Side-chain recognition in a minibinder for a glycine cleavage system H protein

The target was the probable glycine cleavage system H protein of Candidatus Woesearchaeota.

Target sequence: MRIGSYELPDELLYNKDHSWVRLEGDTATLGVTSVAAGMAQEFVFVQLPKKGDQIKKGDTYISLEAVKWSGHLASPLSGQVVDVNEAIFNNPGEINKRPYESWLIKLKLTNPDEKNELLKPEQLKDWVGEITKGK

Starting binder: NPLTPEEERQFERFARIIRRARRFYMRQGDEERFRRFLRRFMRILFRYYPEHRDELEEMARRVVGE

All structures and binding effects here are computed estimates that would need experimental confirmation.

The first candidate introduced Gln10Asp/Tyr25Phe into the binder's first helix, where Gln10 had only grazed target Val67, and Tyr25 target Phe89. The pair was predicted to be beneficial and became the template, the best design so far and the basis for further mutations. Asp10 formed a salt bridge with target Lys68, while Phe25 lay against target Phe45 and Phe89. Either charge pairing or closer aromatic packing could have been responsible.

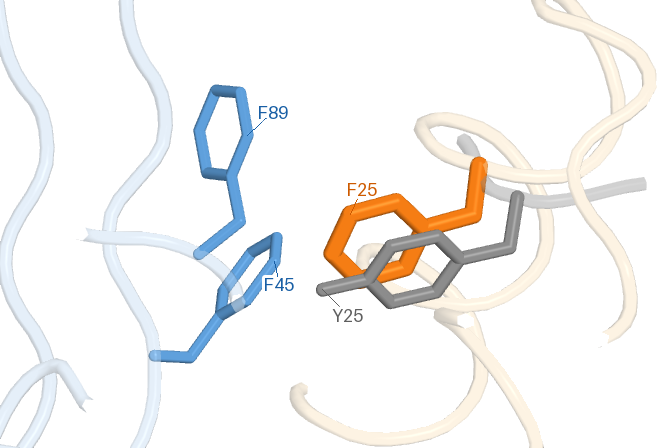
Tyr25Phe beside target Phe45 and Phe89, with the old side chain gray, the new one orange and target residues blue. Each close-up shows one of several predicted models, with close polar atoms joined by dashes; the text counts only contacts that most of the models share.

Arg13Glu/Arg33Glu reversed a charge on each helix. Arg13 had paired with target Glu65 and hydrogen-bonded to the Ala66 and Val67 backbone, while Arg33 had met target Glu86 and Phe89. A large loss was predicted. Glu13 sat close to target Glu65, suggesting repulsion between the carboxylates, and Glu33 merely brushed target Asn90.

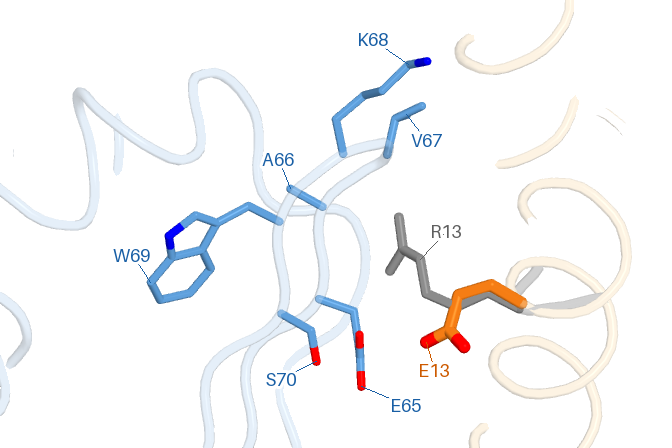
Arg13Glu beside target Glu65 through Ser70.

Arg13His/Arg47His replaced the same Arg13 along with a second-helix arginine that had formed a salt bridge with target Glu42. This was predicted to be strongly deleterious. His13 kept a hydrogen bond to the target's Ala66 backbone, but His47 found no stable partner. Histidine is shorter than arginine and mostly uncharged, and either lost salt bridge might have mattered.

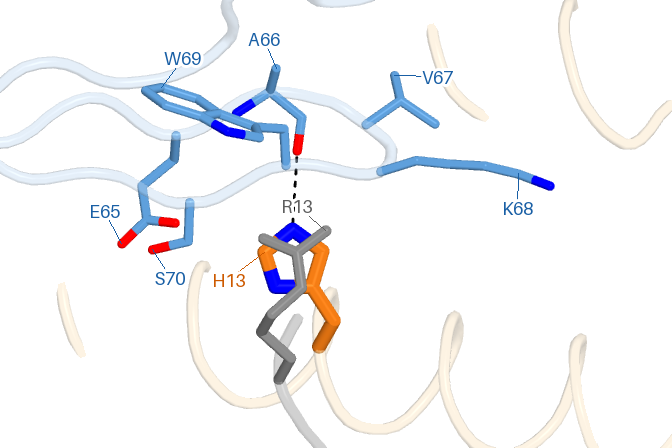
Arg13His near target Glu65 through Ser70.

In Phe14Glu/Tyr49Gln, the outgoing Phe14 had rested on target Val67, and Tyr49, in a binder loop, had hydrogen-bonded to target Lys68. The candidate showed a large predicted loss. Glu14 scarcely reached the valine and Gln49 made no lasting contact. A carboxylate beside a nonpolar side chain was a plausible cost, though inseparable from the lost hydrogen bond.

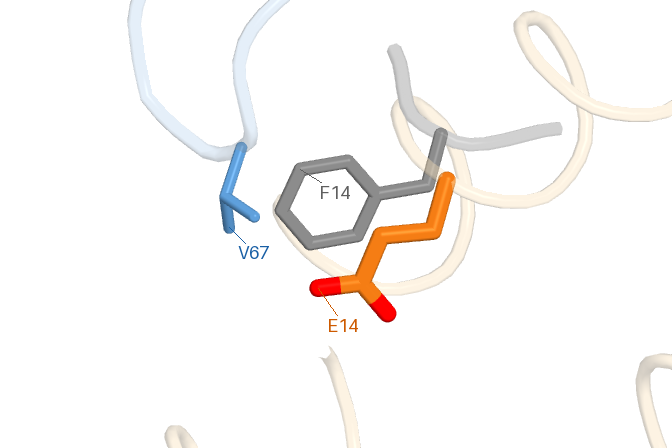
Phe14Glu beside target Val67.

Arg13His/Phe37Trp again removed the arginine paired with target Glu65, this time with a second-helix phenylalanine that had leaned on target Phe45. The predicted effect was roughly neutral. His13 bonded to the target backbone at Ala66 and Val67, and Trp37 kept the Phe45 contact while bonding to the target's Val44 backbone. Histidine could therefore be accommodated at 13, casting suspicion on Arg47His in the earlier loss, although Trp37 might have masked a cost.

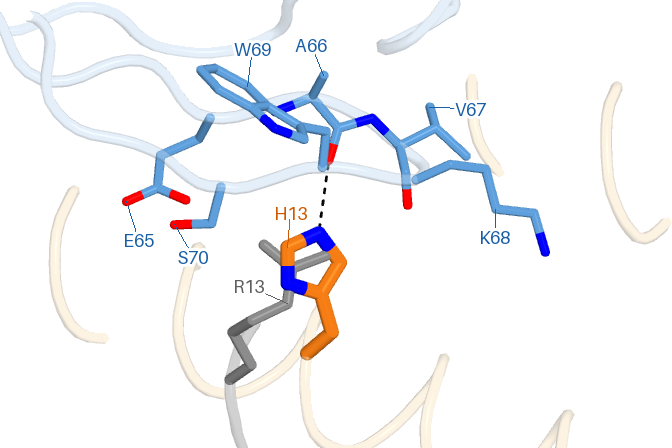
Arg13His with target Glu65, Ala66, Val67 and Ser70.

Arg13His/Ile17Val/Ala21Val/Phe24Tyr altered successive turns of the first helix. Arg13 and Ile17 had met target Glu65; Ile17, Ala21 and Phe24 had touched target Phe45, with Phe24 also reaching Gln47 and Phe89. A gain was predicted, and this became the template. His13 kept the backbone hydrogen bonds and nestled against target Lys68 and Trp69, Val17 touched Glu65 alone, and Val21 and Tyr24 retained their predecessors' partners. The helix may have fitted better overall, but no single mutation could be credited.

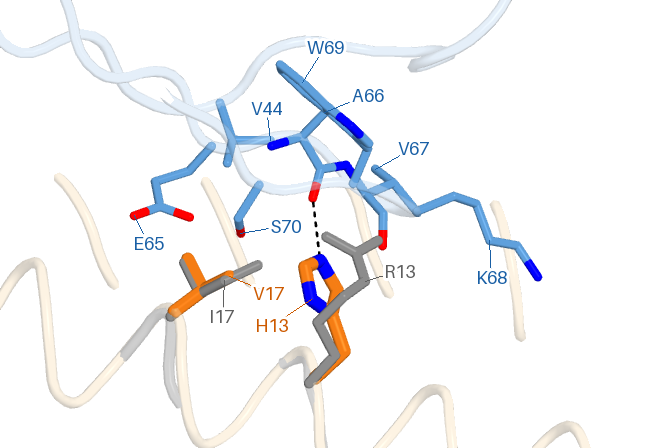
Arg13His/Ile17Val near target Val44 and Glu65 through Ser70, with the old binder laid onto the new pose.

Tyr24Glu/Phe25Ala exchanged neighboring rings that had both contacted target Phe45 and Phe89, with Tyr24 also touching Gln47. The mutations were predicted to be highly deleterious. Glu24 hydrogen-bonded to target Gln47, but neither new residue engaged the phenylalanines. A polar contact was apparently poor compensation for uncovering that hydrophobic surface.

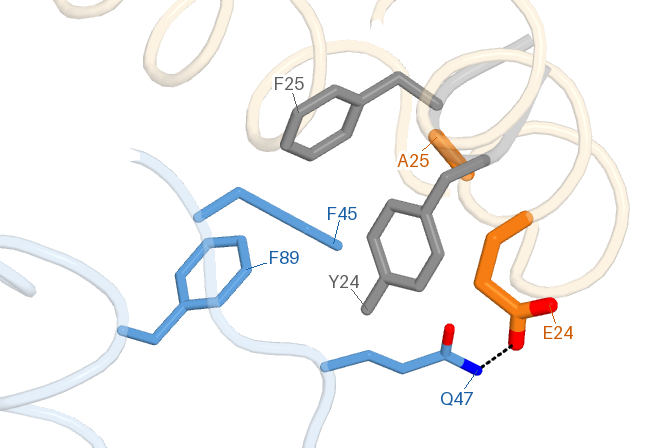
Tyr24Glu/Phe25Ala opposite target Phe45, Gln47 and Phe89.

Next came His13Arg/Val17Ile/Val21Pro/Tyr24Phe. His13 had engaged the target's Ala66 to Trp69 loop, Val17 its Glu65, Val21 its Phe45, and Tyr24 its Phe45, Gln47 and Phe89. The predicted loss was large. Arg13 regained its salt bridge and Pro21 still touched target Phe45, but Phe24 kept only Phe89. Apart from proline, these were the previous template's residues, so proline, which lacks the amide hydrogen a helix needs, probably added to the cost of reverting.

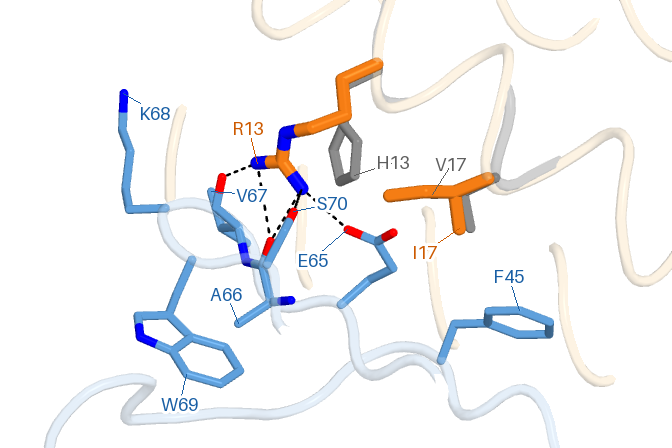
His13Arg/Val17Ile near target Phe45 and Glu65 through Ser70, with the old binder laid onto the new pose.

Phe14Ala/Phe37Trp changed one ring that had rested on target Val67 and another that had touched target Val44 and Phe45. Predicted to be beneficial, the candidate became the template. Ala14 made no stable target contact, so a ring there was dispensable in this setting. Trp37 stayed on Phe45 and again hydrogen-bonded to the Val44 backbone, as an indole NH can and a phenyl ring cannot. That bond may have helped, although tryptophan was never tested alone.

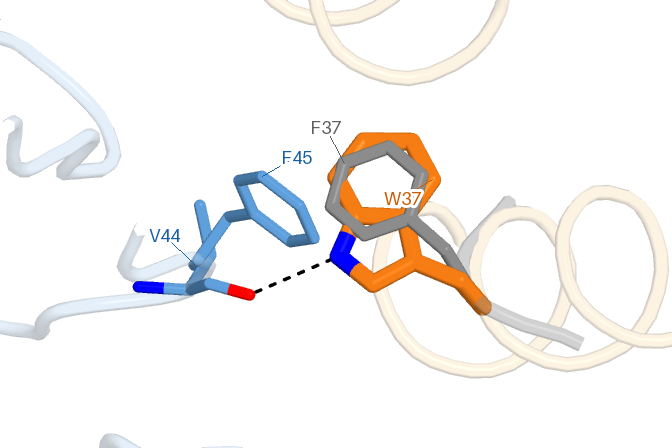
Phe37Trp beside target Val44 and Phe45.

Tyr24Lys/Ile44Arg placed positive charges where Tyr24 had spanned target Phe45, Gln47 and Phe89 and binder Ile44 had touched target Glu42. A large predicted loss followed. Lys24 hydrogen-bonded to Gln47 and Arg44 formed a salt bridge with Glu42, but position 24 no longer reached Phe89. The missing ring, or the cost of partly burying charges, may have outweighed the new bonds.

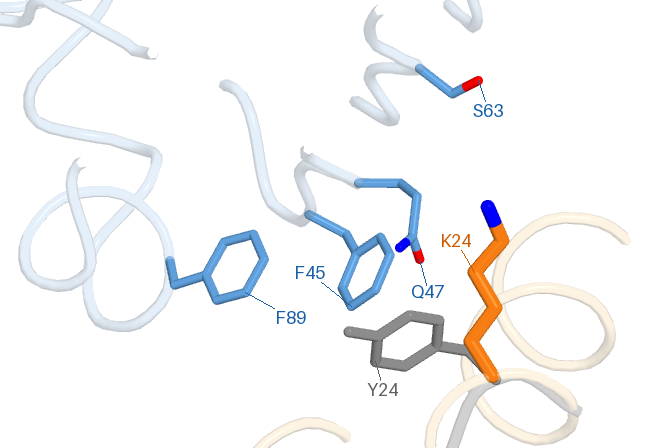
Tyr24Lys among target Phe45, Gln47, Ser63 and Phe89.

Asp10Gln/Ile44Met replaced the binder's salt-bridge partner for target Lys68 and the isoleucine beside target Glu42. The combination was predicted to be strongly deleterious. Met44 extended to target Val44 and Val67, whereas Gln10 hardly met the lysine. Broader contact thus did not ensure a better design, and the broken salt bridge was one likely cost.

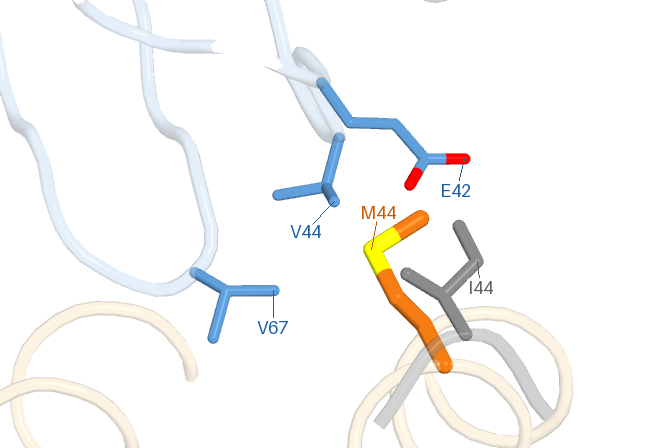
Ile44Met beside target Glu42, Val44 and Val67.

Arg20Leu/Arg33Asp removed Arg20, which had paired with target Glu65 and hydrogen-bonded to Ser70, and Arg33, then bonded to target Asn90. This was predicted to be about neutral, and the template was retained. Leu20 settled against target Phe45 and Glu65, perhaps trading polar bonds for comparable packing. Asp33 had no lasting partner, and its apparent tolerance pointed to position 13 in the earlier double charge reversal.

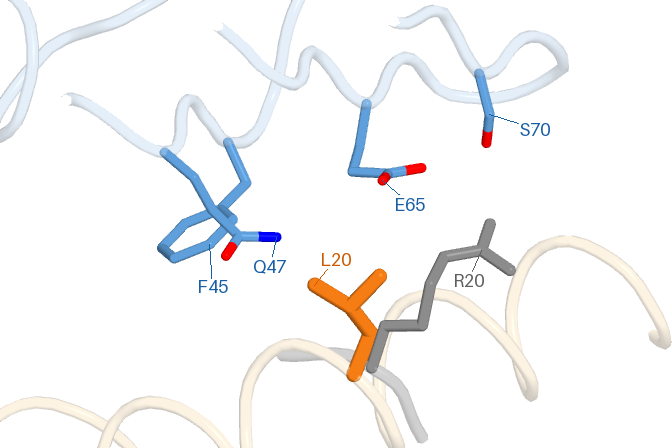
Arg20Leu among target Phe45, Gln47, Glu65 and Ser70.

His13Arg/Val17Ile/Val21Ala/Tyr24Phe restored the starting residues where the template met the target's Ala66 to Ser70 segment, Glu65, Phe45, and the Phe45, Gln47 and Phe89 patch, respectively. The prediction was a loss. Arg13 touched the loop without pairing with target Glu65, Ile17 added target Val44, Ala21 stayed on Phe45, and Phe24 lost Gln47. This supported the four replacements as a set, and a milder loss than with Pro21 fitted helix disruption by proline, although the templates differed.

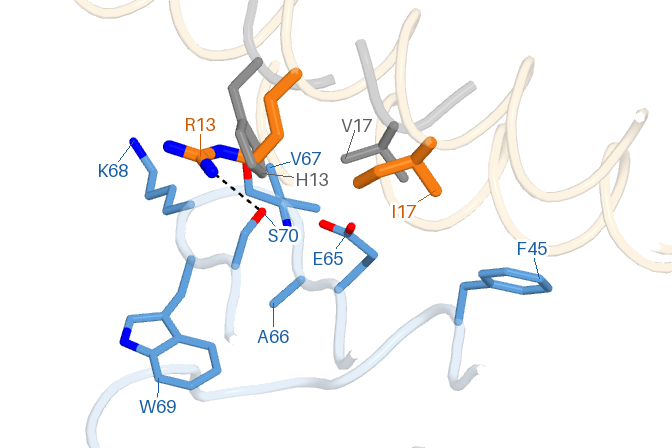
His13Arg/Val17Ile beside target Phe45 and Glu65 through Ser70.

Asp10Ser/Val17Tyr changed the aspartate paired with target Lys68 and the valine resting on target Glu65. It was predicted to be severely deleterious. The binder could not be placed reliably, so no new contacts could be read. Serine's lack of charge and crowding by tyrosine were both possible causes.

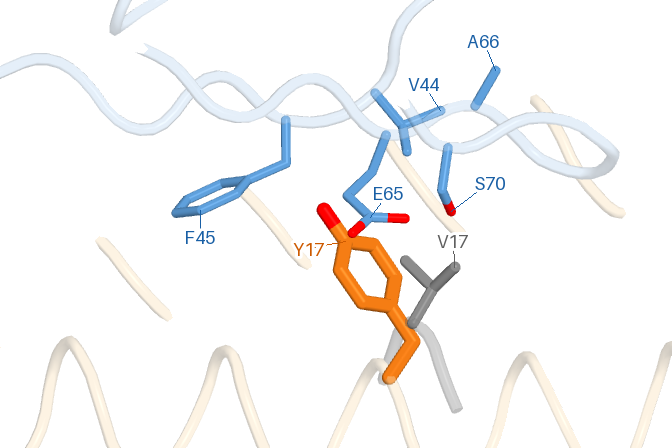
Val17Tyr near target Val44, Phe45, Glu65, Ala66 and Ser70, in an uncertain model.

Val17Lys/Tyr24Leu replaced the same valine together with the ring spanning target Phe45, Gln47 and Phe89. A large loss was again predicted. Lys17 formed a salt bridge with target Glu65 and hydrogen-bonded to the Ala66 backbone and Ser70, but binder His13 lost its own bond to Ala66, and Leu24 fell short of Phe89. Lysine may have competed with histidine, while leucine covered less of the aromatic patch.

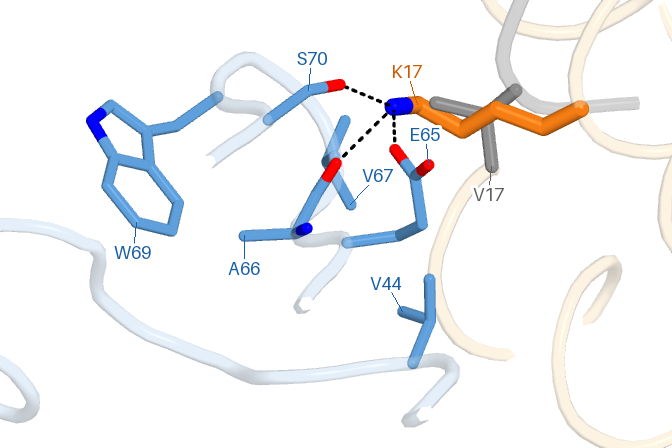
Val17Lys beside target Val44, Glu65, Ala66 and Ser70.

Tyr24Leu/Arg33Lys/Arg47Ser/Tyr49Gly combined that ring replacement with changes to Arg33, bonded to target Asn90, Arg47, paired with target Glu42, and Tyr49, which had skimmed target Val67 and Lys68. The set was predicted to be highly deleterious. Leu24 again missed target Phe89, and the other new residues held no stable contacts. Positions 24 and 47 were the likelier causes, given their part in earlier losses.

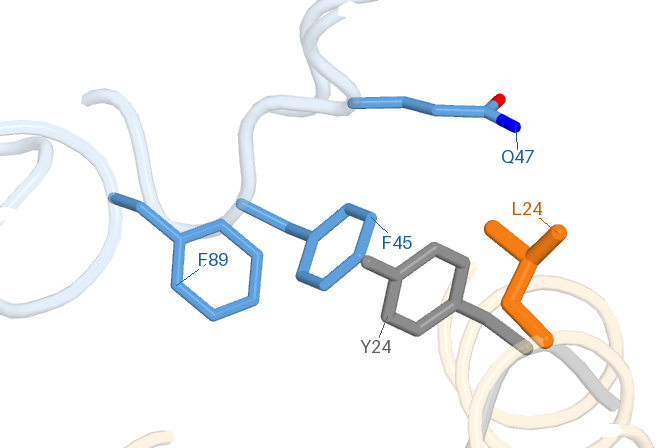
Tyr24Leu opposite target Phe45, Gln47 and Phe89.

In Phe25Leu/Phe41Asp, Phe25 had bridged target Phe45 and Phe89, and Phe41 on the second helix had covered target Val44. The result was a predicted loss. Leu25 kept only Phe89, Asp41 scarcely reached the valine, and binder Trp37 lost its contact with target Phe45. Both mutations probably thinned the hydrophobic center of the interface.

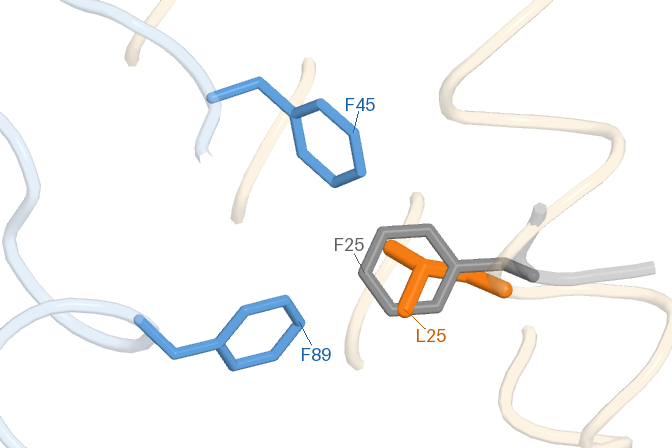
Phe25Leu beside target Phe45 and Phe89.

Val17Ala/Tyr48Arg shortened the valine on target Glu65 and replaced a tyrosine that had hydrogen-bonded to target Glu42 and leaned on Val67. This was predicted to be deleterious. Arg48 kept the Val67 contact, paired with Glu42 and bonded to target Gln41, while Ala17 almost lost touch with Glu65. A gap at 17 may have contributed, but the contacts did not clearly explain the result.

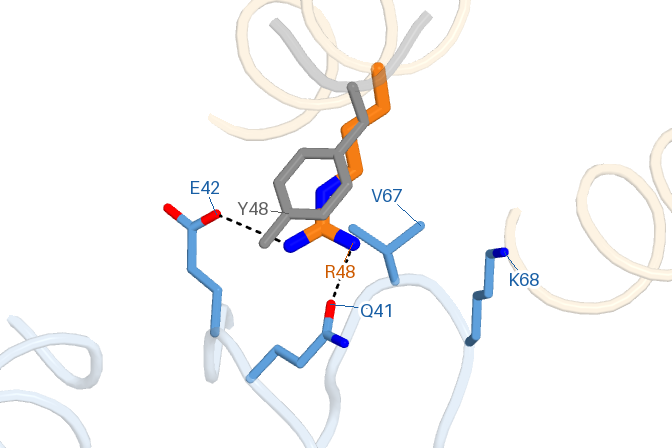
Tyr48Arg among target Gln41, Glu42, Val67 and Lys68.

Phe25Ile/Arg47Ile substituted for the ring on target Phe45 and Phe89 and the arginine paired with target Glu42. The predicted loss was large. Neither isoleucine held a stable target contact, suggesting that hydrophobicity alone could replace neither the ring's reach nor the arginine's charge.

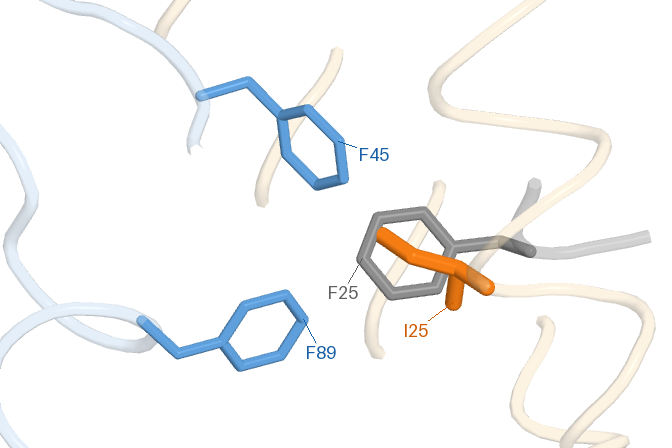
Phe25Ile opposite target Phe45 and Phe89.

The best design was therefore the template carrying Gln10Asp/Arg13His/Phe14Ala/Ile17Val/Ala21Val/Phe24Tyr/Tyr25Phe/Phe37Trp. It showed a large predicted gain over the start, with a confidently modelled interface.

Final binder: NPLTPEEERDFEHAARVIRRVRRYFMRQGDEERFRRWLRRFMRILFRYYPEHRDELEEMARRVVGE

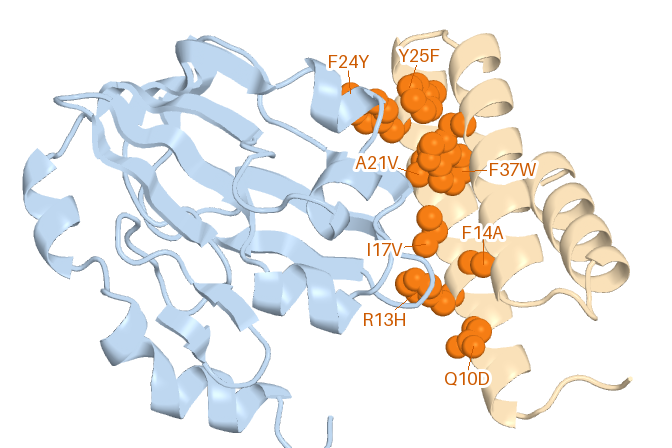
The final complex, with the target pale blue, the binder pale orange and side chains differing from the start as orange spheres.

The predictions favored a hydrophobic center with specific polar contacts around it, though every preference was inferred from combined mutations. Target Phe45 and Phe89 were best served by binder Tyr24 and Phe25, supported by Val21. Target Val44 suited Phe41 against its side chain and Trp37 bonded to its backbone. At the target's Ala66 to Ser70 segment, the favored partners were His13 for backbone hydrogen bonds and Asp10 for Lys68, with a compact Val17 beside target Glu65. Target Glu42 was best met by Arg47, together with Ile44 and Tyr48. Positions 14, 20 and 33 appeared more forgiving, accepting alanine, leucine and aspartate, respectively.

The predictions disfavored nonaromatic residues at 24 and 25, acids at 13, 14 or 41, proline at 21, tyrosine, lysine or alanine at 17, and removal of the charge at 10 or 47. New salt bridges repeatedly failed to yield a predicted gain when an aromatic side chain was given up in the same candidate.